Engineer: How does a nanobody grip a site made mostly of loops, where acidic and basic side chains lie among aromatic and aliphatic ones? The target is the putative deoxyribonuclease YabD from Myxococcia.

Target sequence: MLIDSHAHLDLDDYRGDLDAVIARSREAGLARVVCVGLWRGPGDFGNALALADRDPGFFAATIGIHPHEAARVPEEDWGRHEALARDPRVAAVGETGLDFHYDHSPRDVQEAAFRRSLRTARAAGKPVVIHVREADAACLRVLREEGVPEAGGVIHCFTGDAPAARAYLDLGLYVSVAGIVTFKTAEPIREAVRIVPRDRLLVETDSPFLAPIPFRGKRNEPAHVVETARRVAELWGAPLEEVAARTAENTRRLFRLA

Starting nanobody: QVQLVESGGGMVQPGGSLRLSCAASGFSITSGYMSWVRRAPGKGPEWVSTIDGMRGYTYYADSVKGRFTISRDNAKNTLYLQMNSLKPEDTALYYCARSYDDDHHEEYYSHWGQGTQVTVSS

The predicted pose of the binder on its target:
Amino acid sequence: MLIDSHAHLDLDDYRGDLDAVIARSREAGLARVVCVGLWRGPGDFGNALALADRDPGFFAATIGIHPHEAARVPEEDWGRHEALARDPRVAAVGETGLDFHYDHSPRDVQEAAFRRSLRTARAAGKPVVIHVREADAACLRVLREEGVPEAGGVIHCFTGDAPAARAYLDLGLYVSVAGIVTFKTAEPIREAVRIVPRDRLLVETDSPFLAPIPFRGKRNEPAHVVETARRVAELWGAPLEEVAARTAENTRRLFRLA
Amino acid sequence: QVQLVESGGGMVQPGGSLRLSCAASGFSITSGYMSWVRRAPGKGPEWVSTIDGMRGYTYYADSVKGRFTISRDNAKNTLYLQMNSLKPEDTALYYCARSYDDDHHEEYYSHWGQGTQVTVSS
């Protein structure tokens, strides 16, 4: 059975048919979905914990402050984030990190926020879920200076190349692959997947975004992680069942899931 | 059923301005991405601008930065494109389009409007 290690099922995109989305996910052979909750305004960290409470055998939750929001987060919400990180229902701190592609917050503010989230994860004994877009050099520098939390971490939705993947792996991080691995232009990502050790790879959808071929352009959903896993099976030269077993075990290990 | 209906096109002299509208129904423009794409005569589609539905972040093609502004009215479920300092090369059929992908290749838009014509000439 597969695990989707990163999805935003608490977004309004799913309000009208969430139960059907969950049913399709189970029918596709998913054991679990990690729902990533993000700060979206004062006092509001989304509804990922509500999903985890609703079905704790199926959903896990993370709570984070995305680099796009770094400049907008008031000090009291940083305190709320620290409290949430210590909550036993929260499997990881994240999504956090750096996004130099869009640059919606000043880079120094993003970096300060990322350092703060890493310290929060370490203090809470939780792993970190890291967003990196066009910022590998800066991300690696921050991680080397702050240290990766002892509980570990993952580069979610990896978009780099084999050297970048090697550098994150050398820091002890997992690498997670989304549907982008199926895209025509994603050969550098596919080359990176070939060199990631099988005990260090996760799979994800990043729902509702980045649906794999043949669903590209449509609203993504966790059931589509099967297509991403099939592509990983081709890259490994291994049966789909091995990809499912290995990536699910890696996800359970990182997020401490049963 | 998802529907996108553009309006506000017309004929304008170089240096002029136009404001395009895209009325959306069957979904909320606060989900996914909403984009403006144009097709000049004899050419393929060219991405113009995108707004991130949930967070409101905006992106522009280099050819229109500083001249065009994408915006929206969430209460009216309507997307806008303010076009200033128009040039003859801006002449095109302008579409609004929906996606869940920030790749601007035409096959990755899930829904398209019928388009509204903008003509910039003396």

Analyst: Every structure and outcome here is a computed prediction, unverified by measurement. Numbering runs sequentially along each chain, without an antibody scheme. Each trial builds on the best so far, the working design, and is compared with it.

Engineer: Would skipping lysine in place of Tyr100, with tyrosine in place of Asp103, mean missing a better binder?

Analyst: No, predicted binding declines sharply. In CDR3, Tyr100 hydrogen-bonds to target Asp13 and rests against target Pro208, Lys218 and Arg219, while Asp103 forms a salt bridge with target Arg216. The variant has no reliable placement, and either loss could be responsible.

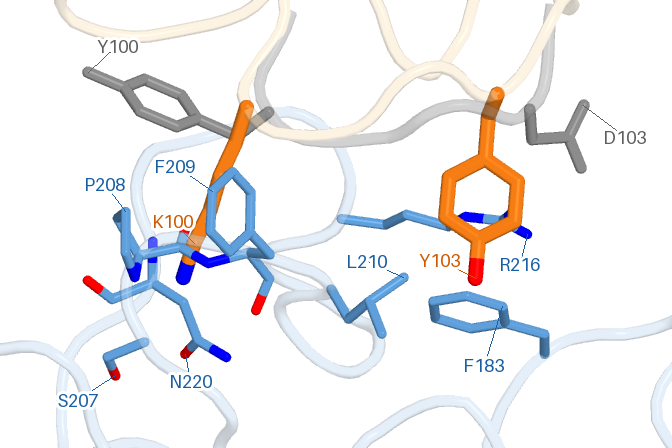
Lysine in place of Tyr100 and tyrosine in place of Asp103, overlaid on the earlier pose near target Pro208 and Arg216, with old side chains gray, new ones orange and target residues blue. Here and below, any dashes link polar atoms that lie close in one sampled model; some don't hold up in repeat predictions, and the text doesn't count them.

Engineer: What is predicted for arginine in place of Asp102 with asparagine in place of His105?

Analyst: Decline. Asp102 pairs with target Arg133 and hydrogen-bonds to target Tyr102, while His105 has no stable contact. The variant's position is uncertain, leaving the cause open.

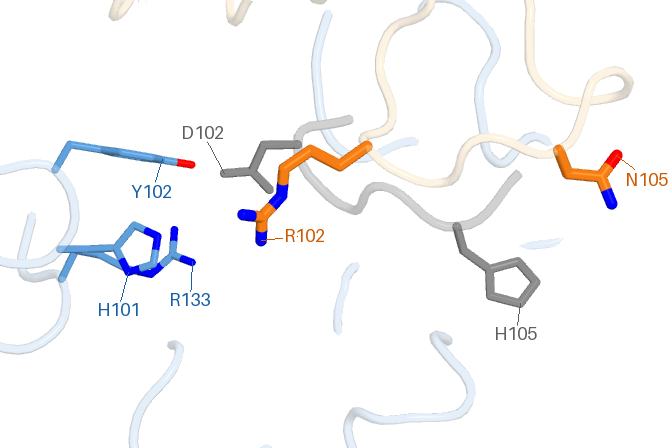
Arginine in place of Asp102 and asparagine in place of His105, with target Tyr102 and Arg133.

Engineer: How does glutamate in place of Tyr108 compare with the working design?

Analyst: It matches closely in predicted affinity and is not kept. Glutamate still lies against target Arg216 but lacks tyrosine's hydrogen bond to it, suggesting that bond is dispensable.

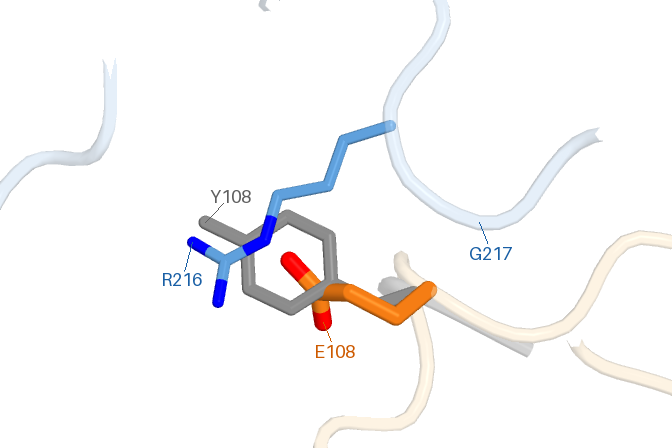
Glutamate in place of Tyr108, beside target Arg216 and Gly217.

Engineer: With leucine in place of Tyr100 and tyrosine in place of Asp101, do we lose affinity?

Analyst: Yes, predicted affinity falls steeply. The ring at 100 and Asp101's salt bridge to target Arg216 both go, and no dependable arrangement emerges.

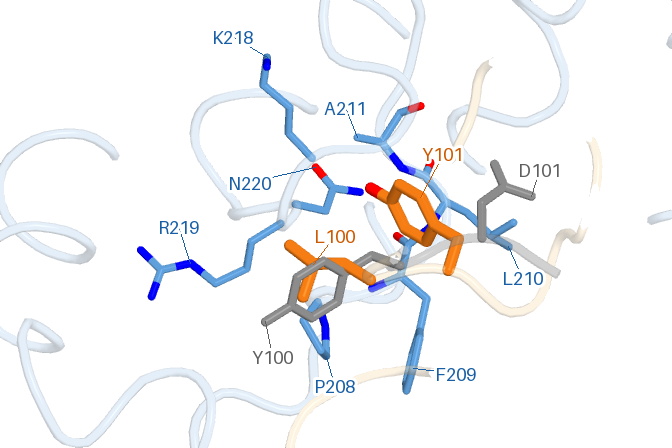
Leucine in place of Tyr100 and tyrosine in place of Asp101, overlaid on the earlier pose near target Pro208 and Leu210.

Engineer: Is binding tighter or looser with phenylalanine in place of Arg55?

Analyst: Tighter, as modelled, so it joins the working design. This CDR2 arginine only grazes target His66, His68 and Glu69, whereas phenylalanine settles against Glu69. A flat ring apparently fits better than a flexible positive chain, even beside an acid.

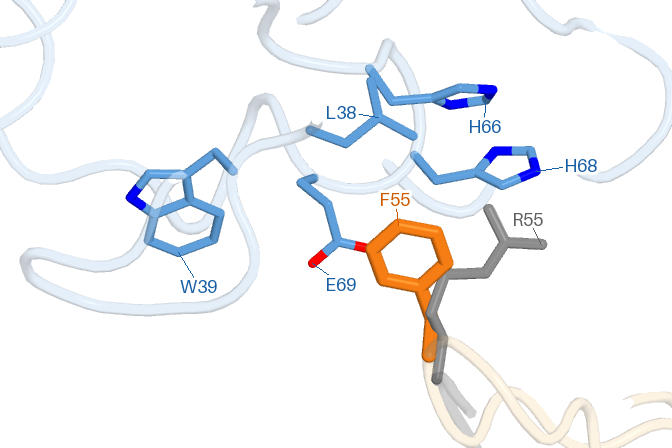
Phenylalanine in place of Arg55, near target His66, His68 and Glu69.

Engineer: If I drop phenylalanine in place of the binder's His104, do I miss a better binder?

Analyst: No, expected binding is about the same, so histidine stays. Neither side chain holds a target contact, although binder Asp102 gains packing against target Tyr102.

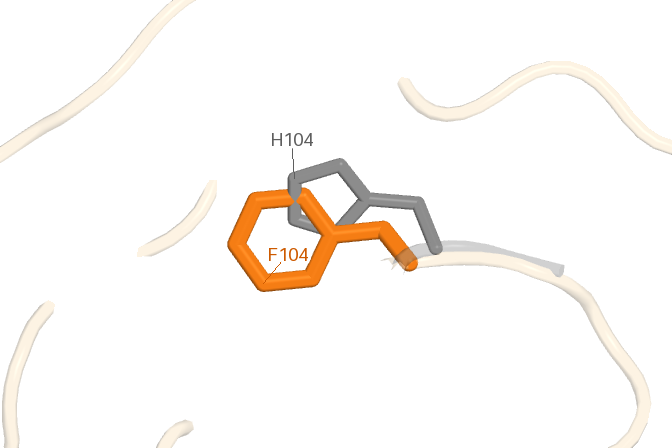
Phenylalanine in place of binder His104, with no target residue close enough to draw.

Engineer: What is the brief verdict on threonine in place of Tyr57 with methionine in place of Tyr100?

Analyst: A large predicted decline. Tyr57 hydrogen-bonds to target Glu69 and the target His68 backbone, and leans on target His104. Removing it alongside Tyr100 strips rings from both CDR2 and CDR3, which may explain why the variant cannot be placed reliably.

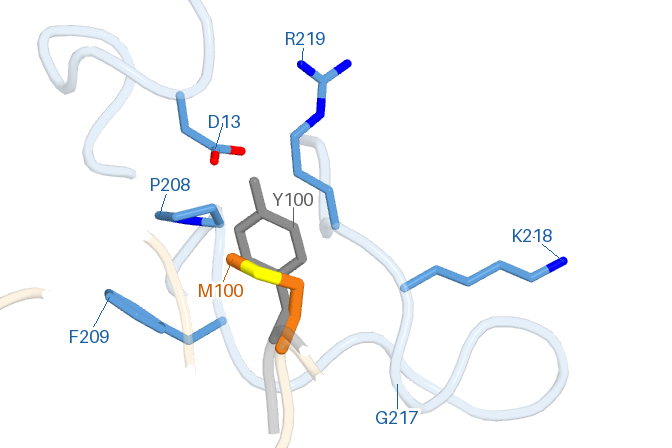
Methionine in place of Tyr100, near target Asp13, Pro208 and Arg219.

Engineer: Where does asparagine in place of Asp101 stand against the working design?

Analyst: It falls short in computed affinity. The salt bridge to target Arg216 disappears, and asparagine merely brushes that residue and target Leu210. Since the size is similar, the charge probably matters.

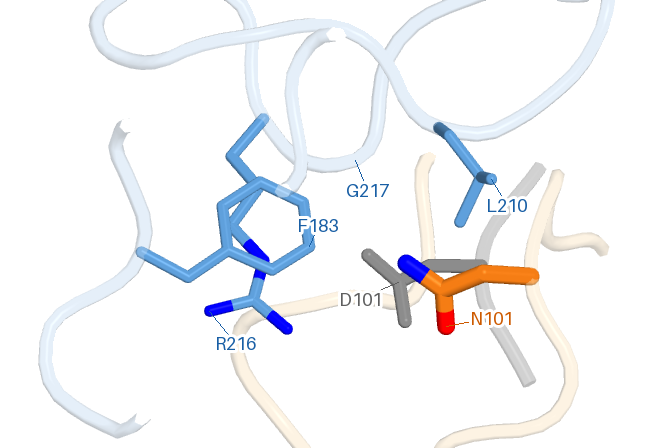
Asparagine in place of Asp101, near target Leu210 and Arg216.

Engineer: Do arginine in place of Ser31 and tryptophan in place of Tyr108 cost affinity?

Analyst: Yes, the predicted loss is large. In CDR1, arginine keeps serine's contact with target Asp13 and adds a hydrogen bond to the target Asp12 backbone. Tryptophan touches target Arg216 without tyrosine's hydrogen bond, but so does the tolerated glutamate. These contacts don't explain the loss.

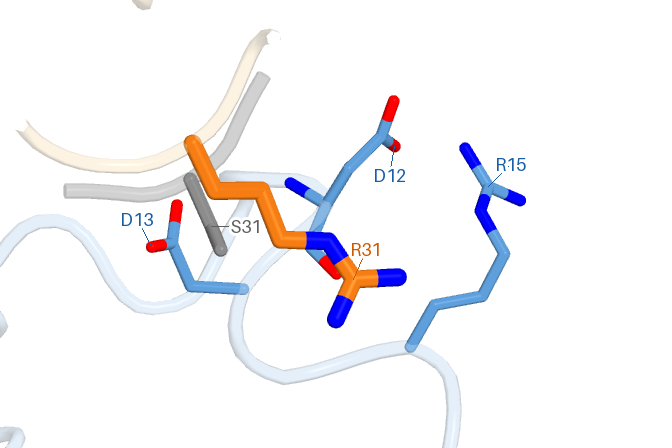
Arginine in place of Ser31, near target Asp12, Asp13 and Arg15.

Engineer: Tighter or looser with asparagine in place of His105 and proline in place of Glu106?

Analyst: Tighter in the prediction, and both carry forward. Neither position steadily touches the target, before or after, so the effect may come through CDR3's shape. Binder Asp102 gains packing and a backbone hydrogen bond with target Tyr102. Asp101 replaces Tyr100 in bonding to the target Leu210 backbone, while target Arg216 loses its bridge to Asp101 and hydrogen bond to Tyr108.

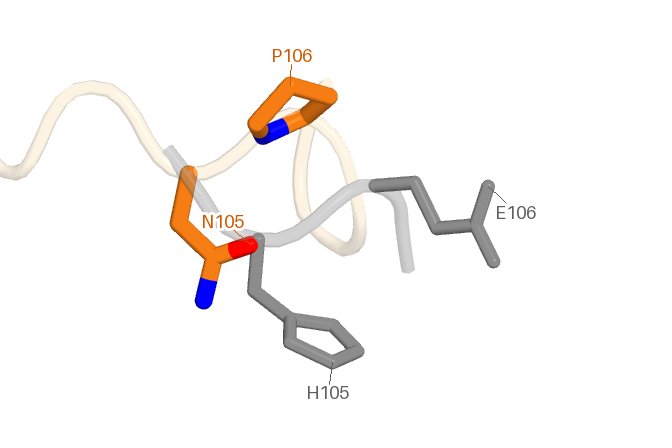
Asparagine in place of His105 and proline in place of Glu106, with no target residue within drawing range.

Engineer: I'm tempted to omit threonine in place of Tyr100 with arginine in place of Tyr108. Would I miss an improvement?

Analyst: No, modelled binding is far weaker. The tyrosines rest against target Pro208, Lys218, Arg219 and Arg216, and their replacements have no trustworthy position. Lost aromatic surface and added positive charge may both suit this basic stretch poorly.

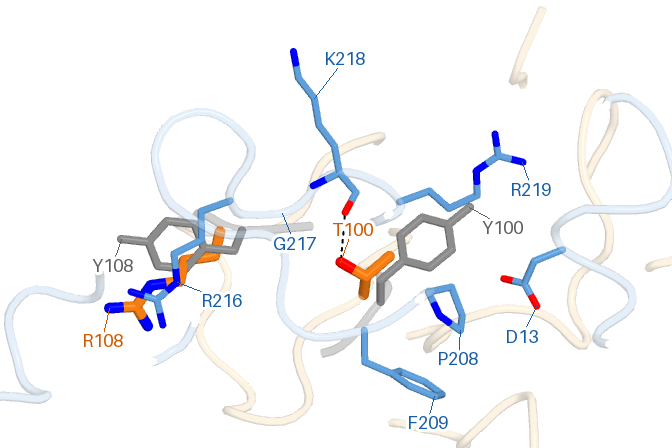
Threonine in place of Tyr100 and arginine in place of Tyr108, near target Pro208, Arg216 and Arg219.

Engineer: Sum up tyrosine in place of Asp101 with arginine in place of Asp102.

Analyst: A steep predicted decline. Tyrosine trades a bond to the target Leu210 backbone for contacts with target Phe183, Leu210 and Arg216. Arginine still meets target Tyr102, but the bridge to target Arg133 goes, as does binder Asp103's bridge to Arg216. The new packing seemingly cannot replace the charge pairing.

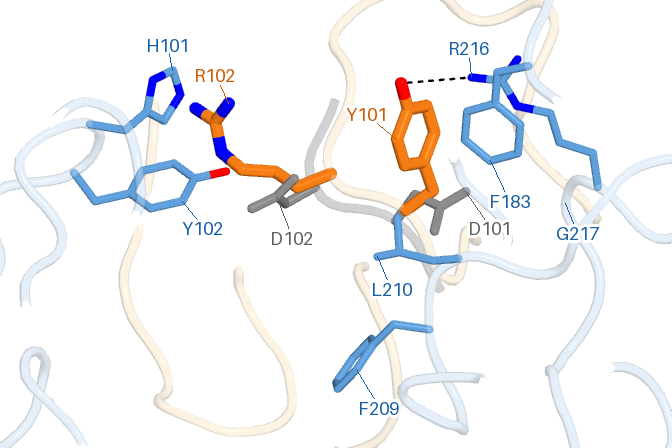
Tyrosine in place of Asp101 and arginine in place of Asp102, near target Tyr102, Phe183 and Arg216.

Engineer: How does valine in place of Phe55 with arginine in place of Tyr108 compare?

Analyst: Its expected affinity falls far short. The binder shifts, and position 55 leaves target Arg40 and Glu69 for target His68 and His104. Binder Tyr57 loses its bond to Glu69, and Arg108 sits near target Arg216. Repulsion and the missing ring could each contribute.

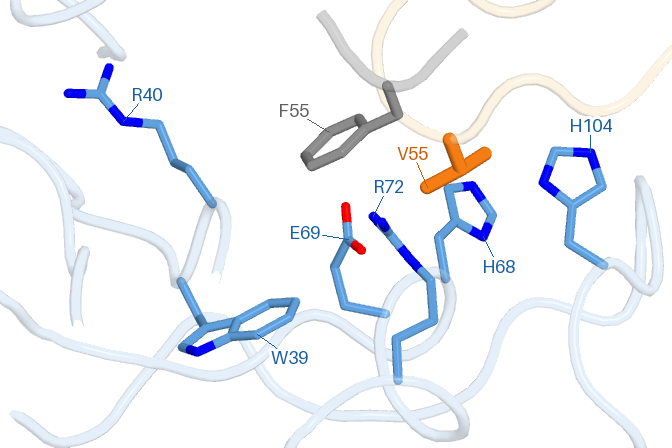
Valine in place of Phe55, near target Arg40, His68, Glu69 and His104.

Engineer: Do we lose affinity with tyrosine in place of Met54 and proline in place of Tyr57?

Analyst: No, predicted affinity holds, though the working design stays unchanged. Proline keeps contact with target His104 but loses Tyr57's hydrogen bonds. Tyr54 touches target Leu11 as methionine does, and adds target Phe209 and a hydrogen bond to target Asp13. Gain and loss may cancel.

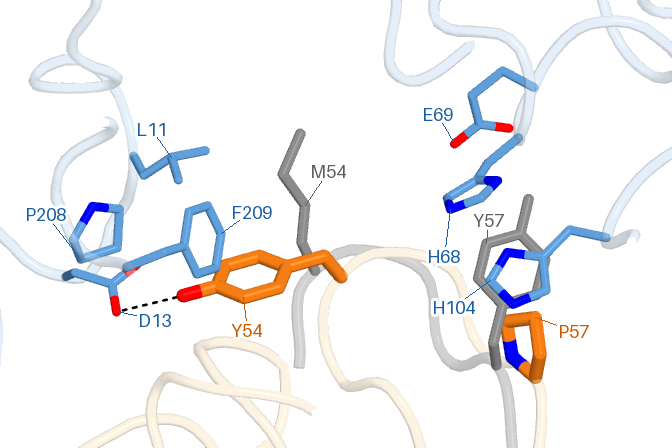
Tyrosine in place of Met54 and proline in place of Tyr57, near target Leu11, Asp13 and His104.

Engineer: Does methionine in place of Asp101 with serine in place of Tyr108 bind tighter or looser?

Analyst: Much looser, as computed. Methionine lies against target Phe183 and Arg216 but loses aspartate's bond to the target Leu210 backbone. Serine no longer reaches Arg216, and binder Asp103 loses its bridge there. That arginine probably ends up poorly partnered.

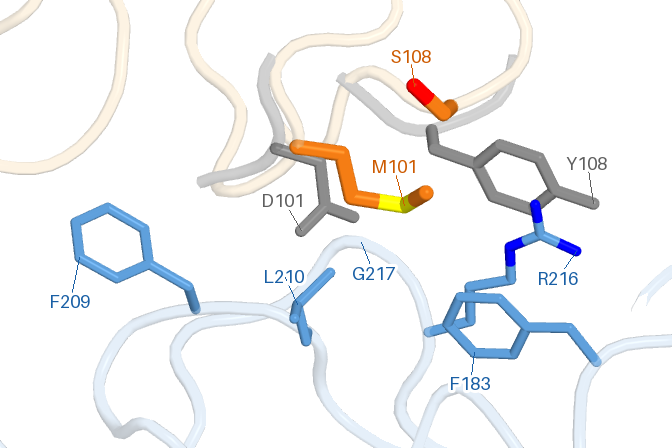
Methionine in place of Asp101 and serine in place of Tyr108, near target Phe183 and Arg216.

Engineer: Would discarding histidine in place of Arg98 with tryptophan in place of Asp102 forfeit a better binder?

Analyst: No, predicted binding is similar, so neither is kept. Position 98 loses only a glancing contact with target Asp13. Tryptophan gives up the salt bridge to target Arg133 but lies against it and target Thr159, Ile180 and Leu210, so packing may compensate.

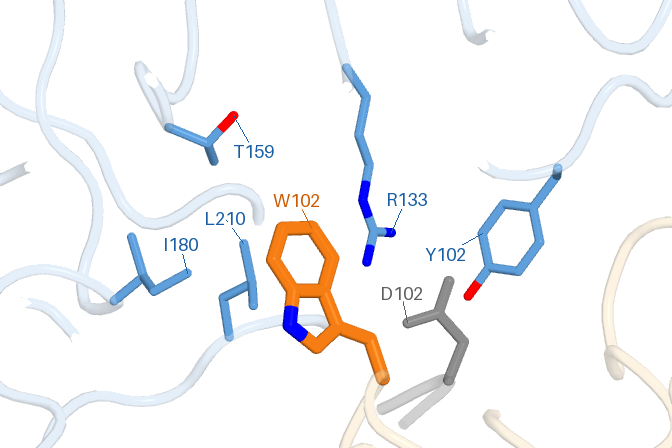
Tryptophan in place of Asp102, near target Arg133, Thr159, Ile180 and Leu210.

Engineer: Give me a verdict on arginine in place of Asp102 with phenylalanine in place of binder His104.

Analyst: Improvement, as predicted, and both are kept. Arginine exchanges the salt bridge for packing against target Arg133 and Leu210, despite the like charge. Phenylalanine, like histidine, only skims target Tyr102. Binder Asp101 regains its bridge to target Arg216, and Tyr100 gains contacts with target Phe209 and Gly217. Those adjustments may outweigh repulsion, but neither change is tried alone in this background.

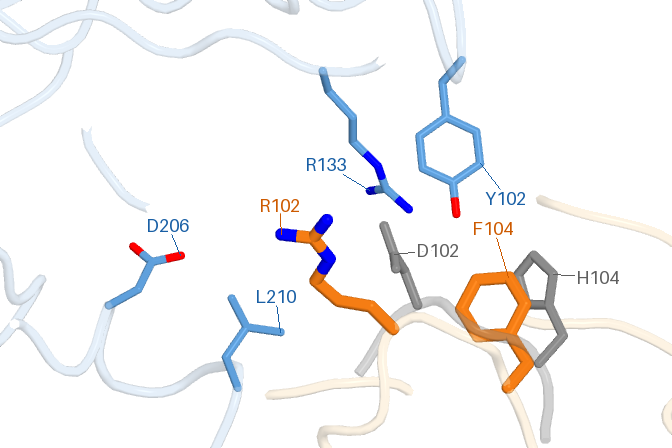
Arginine in place of Asp102 and phenylalanine in place of binder His104, with target Tyr102, Arg133 and Leu210.

Engineer: Which design is best overall?

Analyst: That one, predicted to bind far better than the start. It carries Phe55, Arg102, Phe104, Asn105 and Pro106, and its modelled interface is confident.

Final sequence: QVQLVESGGGMVQPGGSLRLSCAASGFSITSGYMSWVRRAPGKGPEWVSTIDGMFGYTYYADSVKGRFTISRDNAKNTLYLQMNSLKPEDTALYYCARSYDRDFNPEYYSHWGQGTQVTVSS

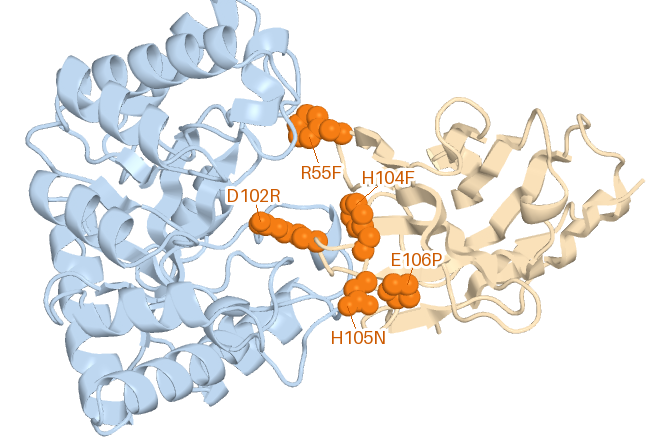
The final complex, with the target pale blue, the binder pale orange and side chains differing from the start as orange spheres.

Engineer: What does this target want from a binder?

Analyst: The predictions favor aromatic packing, with acids facing target Arg216. In CDR3, that means Tyr100 between target Asp13, Pro208 and Arg219, Asp101 and Asp103 pairing with Arg216, and Tyr108 resting against it, though glutamate also serves there. In CDR2, they favor Phe55 against target Glu69. Binder Tyr33 and Tyr59 meet target Phe209 and His104 respectively, but are never varied, while Tyr57 can give way to proline alongside Tyr54.

Binder position 102 accepts aspartate, tryptophan or arginine, depending on accompanying changes. Positions without steady contacts matter too, as Asn105 with Pro106 suggests.

The predictions argue against neutralizing Asp101. They also discourage replacing Tyr100 or putting arginine at 108, although that evidence comes only from paired changes.